Side-chain swaps in a nanobody against a STAS domain protein

The starting design was a nanobody modelled against a largely helical, hydrophobic patch on a STAS domain-containing protein from Halomonadaceae. Every structure and binding outcome here was a prediction, with no experiment behind it.

The target sequence was: MSLLLDRGGVRLEASPARLAVTGNVDFDMAAQLAEAGSGWLAEQPSGSRMELDLSGVEQVSSAALSVLLEWTRCSRAAGIQLDSVRLSQPLLRLTRVAGLDALLPVAETSFS

The starting nanobody was: EVQLVESGGGLVQAGGSLRLSCVASGITFNSDLKAWYRQPPGNERDWVATILGDLPYYADSVKGRFTVSRDNAKNTLYLQMNSLEPEDTATYYCWDYEDEIWGQGTLVTVSS

Folding the sequences together gives this model.
Amino acid sequence: MSLLLDRGGVRLEASPARLAVTGNVDFDMAAQLAEAGSGWLAEQPSGSRMELDLSGVEQVSSAALSVLLEWTRCSRAAGIQLDSVRLSQPLLRLTRVAGLDALLPVAETSFS
Amino acid sequence: EVQLVESGGGLVQAGGSLRLSCVASGITFNSDLKAWYRQPPGNERDWVATILGDLPYYADSVKGRFTVSRDNAKNTLYLQMNSLEPEDTATYYCWDYEDEIWGQGTLVTVSS
């Protein structure tokens, strides 16, 4: 597990099959977070499988959604197979209202 | 209070085109997350397209035929609809995340 970003209350961690975010994603942190994750995704071998885990993003804004969508785009450009996306309940609700859950392999945020 | 007003609907033959507009009245149209939905007669509201900043996203059923765009100087969201099919018949609504509001809708009828 590699720590890609730990700043401003936002933590980004990567492992061979998972890119995970925890904390508050505001506009200032969104650009840095997007860049750090995209940079790591671009270095992964084509054909890699990946889960994007944003279940730890507690505060919801369009900034968090913007980061999610940028990583989805970057994964596609890098030839990564995006197996699942995990979202916190507030972020899932925003994604649904914006209609974007139809474009993502959204997984359940937890086991019962 | 901000209000959204859709226009540009009407009767069009299959294969035709229409351009819908959504104009914000009131204070601001500066939210970067906006969407189009549609409600076919007797059916539930379906997601059509979303724009986040300047990046568009589409439902599979309209991809390649519809284009969402925005003009911030005119406080207007657009939906260009080409190659219309009878299945596109619906009332079309715009939505804005920041104000969490919907317009009153504009009816599009596509005749075969």

Numbering ran sequentially along each chain, without an antibody scheme. In the nanobody's CDR1, Asp32 hydrogen-bonded to target Ser62, and Leu33 lay against target Leu65, Leu94 and Ala98. From CDR2, Leu52 met target Leu65 and Ser66, while Tyr57 covered target Leu69, Leu100 and Leu103. From CDR3, Trp95 rested on target Val97 and Ala98, and Tyr97 on target Leu94. The nanobody's Tyr37, Trp47 and Thr50 hydrogen-bonded to the target backbone between Arg96 and Gly99. This design served as the current lead until a variant bettered it.

The first variant changed leucine 52 to serine and tyrosine 97 to glutamine. The leucine had touched target Leu65 and Ser66, and the tyrosine target Leu94. Predicted binding was impaired, and no reliable pose emerged. Both swaps put polar groups against target leucines, probably sacrificing hydrophobic contact, though either could have been responsible.

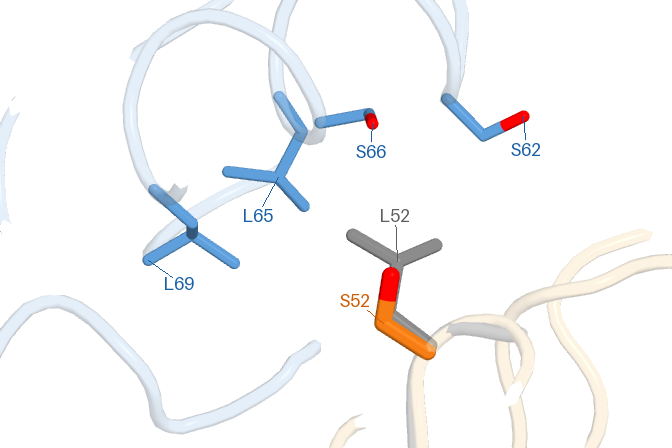
Leucine 52 to serine, overlaid on the earlier pose near target Leu65 and Ser66, with the old side chain gray, the new one orange and target residues blue. Each close-up shows one of several predicted models, with close polar atoms joined by dashes; the text follows the consensus of the predictions, so the two can differ.

Next came leucine 33 to isoleucine and tyrosine 57 to threonine. The leucine had sat among target Leu65, Leu94 and Ala98, and the tyrosine across target Leu69, Leu100 and Leu103. The takeaway was that modelled binding deteriorated, leaving the placement uncertain. Threonine probably could not span the ring's patch, and isoleucine's earlier branching may have fitted less well.

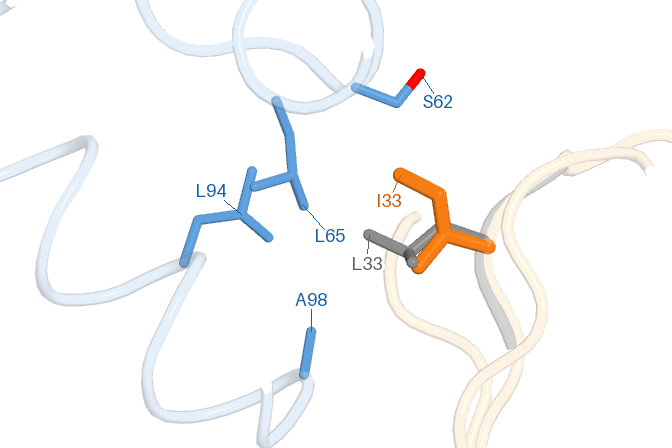
Leucine 33 to isoleucine, overlaid on the earlier pose near target Leu65, Leu94 and Ala98.

Another variant took phenylalanine 29 to lysine and tyrosine 97 to phenylalanine. The former had no lasting target contact, and the latter touched target Leu94. This pair seemed binding-neutral in the prediction, so the current lead stayed. Lys29 made no regular contact, while Phe97 met target Ser61, Ser62 and Leu94, suggesting that the tyrosine's hydroxyl was dispensable.

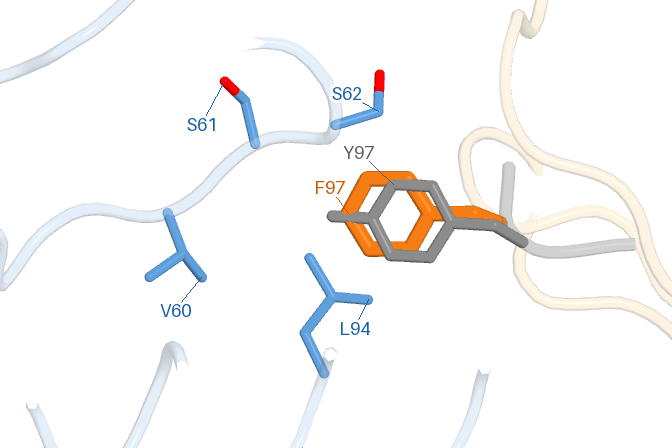
Tyrosine 97 to phenylalanine, beside target Ser61, Ser62 and Leu94.

Then came aspartate 32 to asparagine and threonine 50 to serine. The aspartate had hydrogen-bonded to target Ser62, while the threonine bonded to the backbone of target Ala98 and touched target Leu100. The variant was classed as reducing predicted affinity, and it had no dependable pose. Serine kept the hydroxyl but lacked a methyl that may have pressed on that leucine. Losing the aspartate's charge could also have mattered.

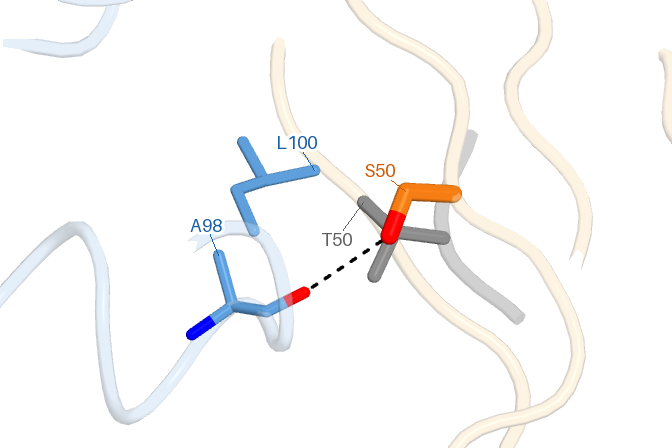
Threonine 50 to serine, beside target Ala98 and Leu100.

In CDR3, glutamate 98 to lysine was paired with glutamate 100 to aspartate. Neither glutamate had consistently touched the target. The predicted hold grew tighter, and this variant became the current lead. The new residues made no steady contacts either, but the nanobody's Tyr97 gained target Ser62, and its Tyr37 lost a backbone hydrogen bond to target Gly99. Those shifts did not clearly explain the gain.

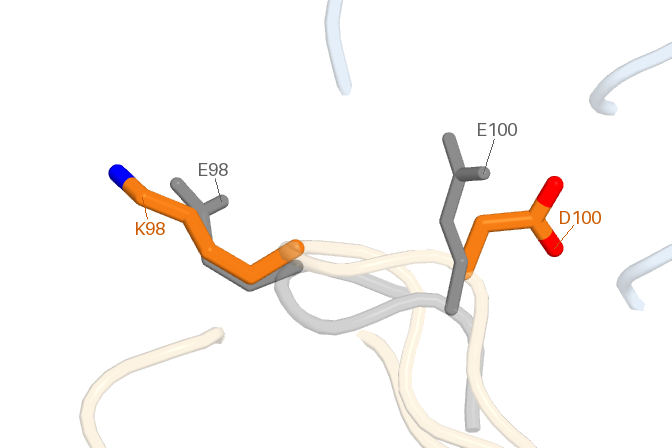
Glutamate 98 to lysine and glutamate 100 to aspartate, with no target residue near enough to draw.

The next swaps were leucine 33 to histidine and tyrosine 97 to tryptophan. In the current lead, the leucine touched target Ser62, Leu65, Leu94 and Ala98, and the tyrosine target Ser61, Ser62 and Leu94. Computed binding was severely impaired, with no trustworthy pose. A polar histidine ring may have suited the leucine's greasy niche poorly, and tryptophan may have crowded the same area.

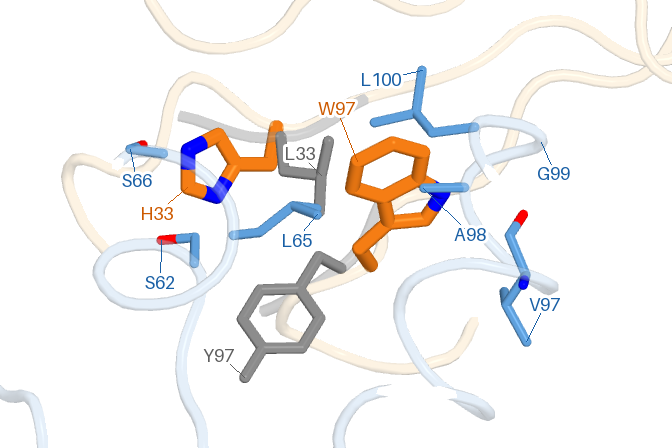
Leucine 33 to histidine and tyrosine 97 to tryptophan, overlaid on the earlier pose near target Ser62, Leu65 and Ala98.

Aspartate 32 to glutamate was then tried with leucine 33 to glycine. By now the aspartate had no stable contact, while the leucine still occupied its niche. Here the takeaway was a steep fall in predicted binding, and the pose was unresolved. Glycine would have emptied the niche and loosened the loop, a plausible cause, although the glutamate was not tested alone.

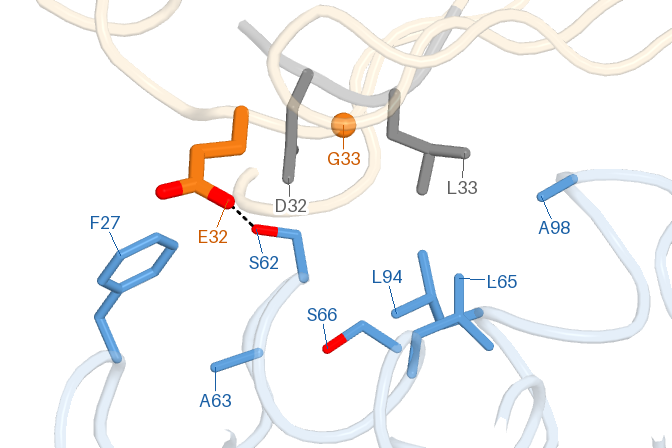
Leucine 33 to glycine and aspartate 32 to glutamate, near target Ser62, Leu65, Leu94 and Ala98.

The following variant combined leucine 55 to arginine with tyrosine 97 to glycine. The leucine had no persistent contact, whereas the tyrosine lay on target Ser61, Ser62 and Leu94. The pair appeared to help modelled binding, and both swaps entered the current lead. Arg55 formed a salt bridge with target Glu70 and leaned on target Arg73, despite their like charges. Gly97 only grazed target Leu94. The nanobody's Tyr37 lost its backbone bond to target Arg96, and its Trp47 lost target Leu103. The salt bridge may have outweighed these losses, or removing the ring may have let the nanobody settle better.

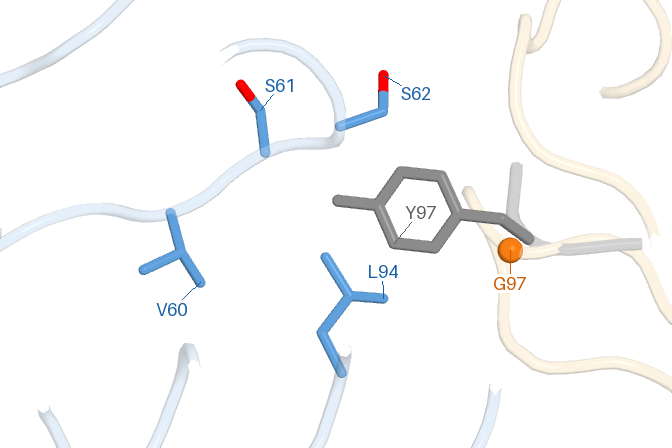
Tyrosine 97 to glycine, near target Ser61, Ser62 and Leu94.

Lysine 34 to methionine came next, with glycine 97 to phenylalanine. The lysine had no regular target partner, and the glycine just brushed target Leu94. This variant fell into the affinity-reducing class by prediction, and was set aside. Met34 found no steady partner. Phe97 reached target Val60, Ser62 and Leu94, but the nanobody's Leu33 lost target Leu65. The ring may have nudged that leucine away, though the methionine could not be ruled out.

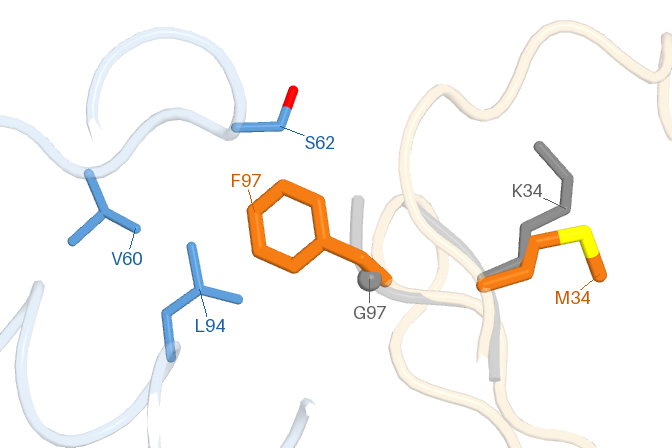
Glycine 97 to phenylalanine and lysine 34 to methionine, with target Val60, Ser62 and Leu94.

In CDR2, threonine 50 to phenylalanine accompanied leucine 52 to isoleucine. The threonine had bonded to target Ala98's backbone and touched target Leu100, and the leucine had met target Leu65 and Ser66. The computed hold became far looser, without a credible pose. Phenylalanine could not make that hydrogen bond and was probably too bulky, while isoleucine may have altered a close fit.

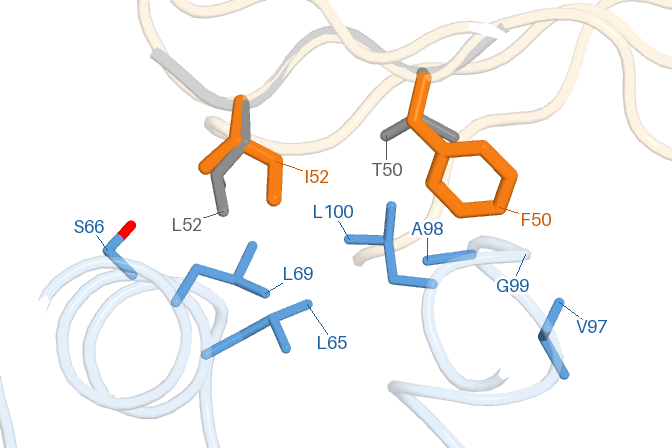
Threonine 50 to phenylalanine and leucine 52 to isoleucine, overlaid on the earlier pose near target Leu65, Ala98 and Leu100.

Then leucine 33 to glutamine was joined by arginine 55 to tyrosine. The leucine had nestled by target Leu65 and Leu94, and the arginine had engaged target Glu70 and Arg73. Predicted binding was badly impaired, and no firm placement was found. The likely costs were a polar amide in a hydrophobic spot and the loss of the salt bridge.

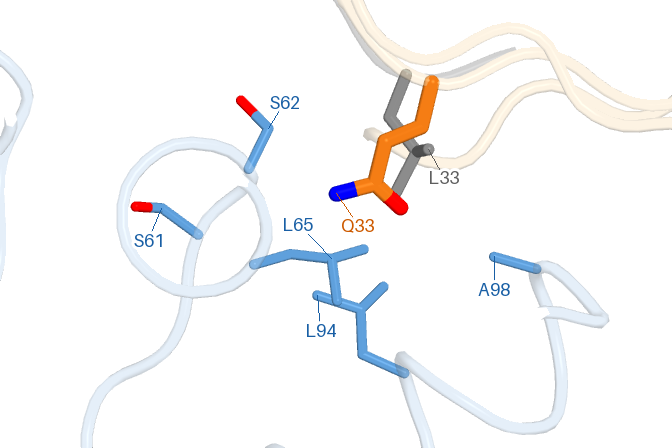
Leucine 33 to glutamine, among target Ser62, Leu65, Leu94 and Ala98.

Another variant carried leucine 52 to isoleucine and tyrosine 57 to arginine. These positions had covered target Leu65 and Ser66, and target Leu69, Leu100 and Leu103, respectively. The upshot was a sharp deterioration in modelled binding, with the pose in doubt. Arginine would have brought charge onto a cluster of leucines, near positive target Arg73. Isoleucine's share again could not be separated.

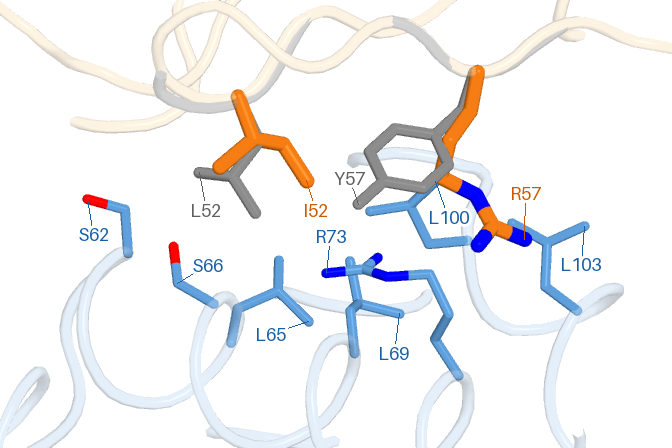
Tyrosine 57 to arginine and leucine 52 to isoleucine, overlaid on the earlier pose near target Leu65, Leu69, Arg73 and Leu103.

Aspartate 54 to serine and proline 56 to threonine followed, at CDR2 positions lacking steady target contacts. They seemed to help predicted binding, and the variant became the current lead. Neither new residue engaged the target consistently, so contacts offered no explanation. Shedding a charge and a rigid proline may have let the loop sit more comfortably.

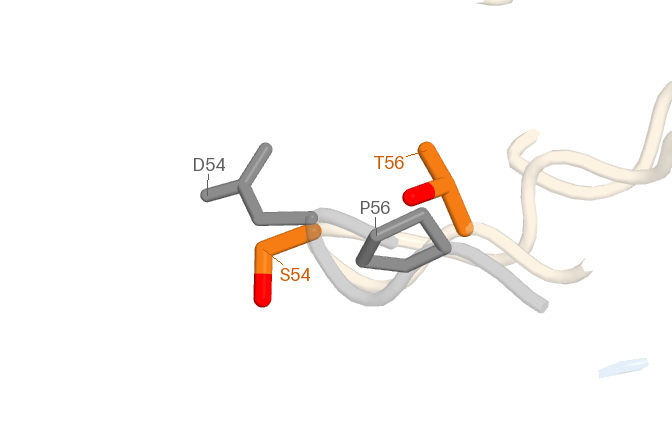
Aspartate 54 to serine and proline 56 to threonine, with no target residue close enough to show.

Next were leucine 33 to glutamate and leucine 52 to glutamine. Both leucines had touched target Leu65, with Leu33 also reaching target Ser62, Leu94 and Ala98, and Leu52 target Ser66. The prediction classed this as strongly affinity-reducing and gave no convincing pose. Burying a charge and an amide there would probably have cost them their water without supplying good partners.

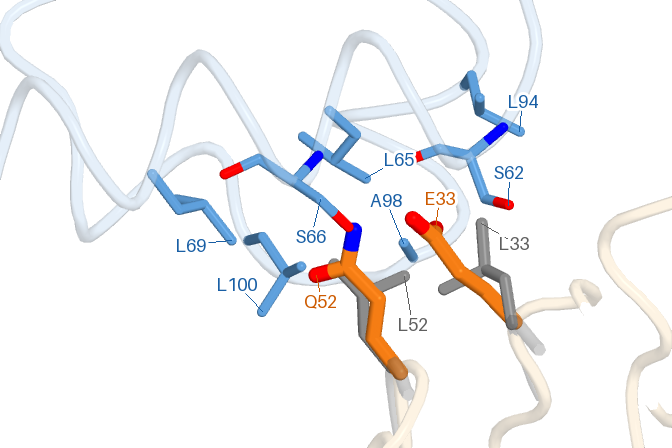
Leucine 33 to glutamate and leucine 52 to glutamine, overlaid on the earlier pose near target Leu65, Ser66 and Leu94.

The same residues flanking target Leu65 were then swapped as leucine 33 to tyrosine and leucine 52 to lysine. The predicted hold was much looser, and the placement unreliable. Tyrosine was plausibly too large for the niche, and lysine's charge ill suited to the nonpolar surface.

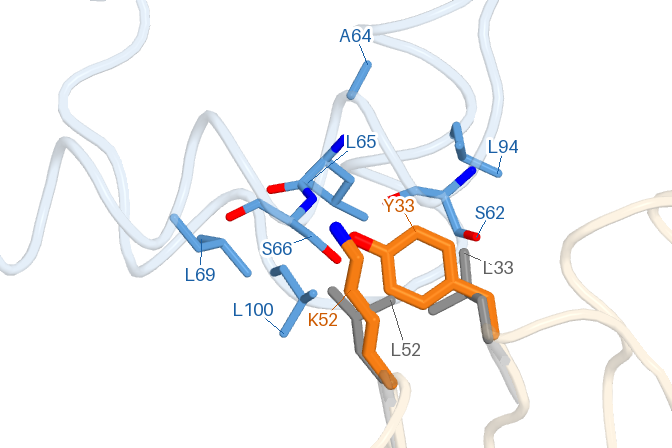
Leucine 33 to tyrosine and leucine 52 to lysine, overlaid on the earlier pose near target Ser62, Leu65 and Leu94.

In CDR1, phenylalanine 29 to serine was combined with lysine 34 to methionine. Neither old residue had a lasting target contact. Computed binding improved, and both swaps were kept. The new residues made no steady contacts, leaving the gain unexplained. Met34's presence here did suggest that Phe97 had been the trouble in their earlier pairing.

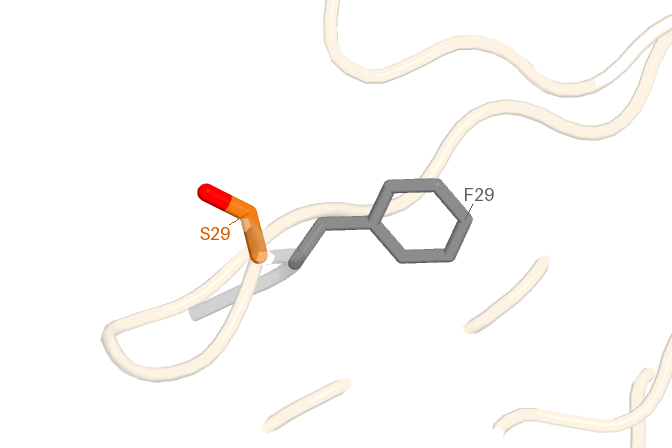
Phenylalanine 29 to serine, with no target residue within drawing range.

That variant was the best overall, and its sequence was: EVQLVESGGGLVQAGGSLRLSCVASGITSNSDLMAWYRQPPGNERDWVATILGSRTYYADSVKGRFTVSRDNAKNTLYLQMNSLEPEDTATYYCWDGKDDIWGQGTLVTVSS

It carried Ser29, Met34, Ser54, Arg55, Thr56, Gly97, Lys98 and Asp100. Its predicted binding was far better than the starting design's, though the interface was modelled with only moderate confidence. Its Asp100 now formed a salt bridge with target Arg93. Its Arg55 still lay against target Arg73 but no longer bridged to Glu70, and its Leu33 no longer touched target Leu65.

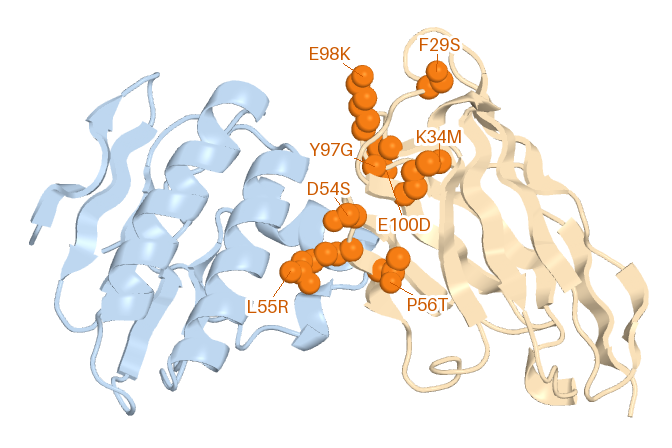
The whole final complex, with the target pale blue, the nanobody pale orange and side chains differing from the start as orange spheres.

Since swaps always came in pairs, the lessons for single positions remained inferences. The predictions favored a hydrophobic core on the nanobody: Leu33 against target Leu94 and Ala98, Leu52 against target Leu65 and Ser66, Tyr57 across target Leu69, Leu100 and Leu103, and the unvaried Trp95 over target Leu94, Val97 and Ala98. They also favored a small hydrogen-bonding threonine at 50, which joined the unvaried Tyr37 and Trp47 in holding the target backbone at Val97 and Ala98.

Around that core, the predictions favored glycine over a ring at nanobody position 97, and accommodated arginine at 55 and aspartate at 100 near the target's charged rim. What they advised against was disturbing positions 33, 50, 52 and 57, whether with charge, polarity, extra bulk, a shorter side chain or merely different branching. Every variant that did so lost predicted binding, while the gains came from swaps at the edges.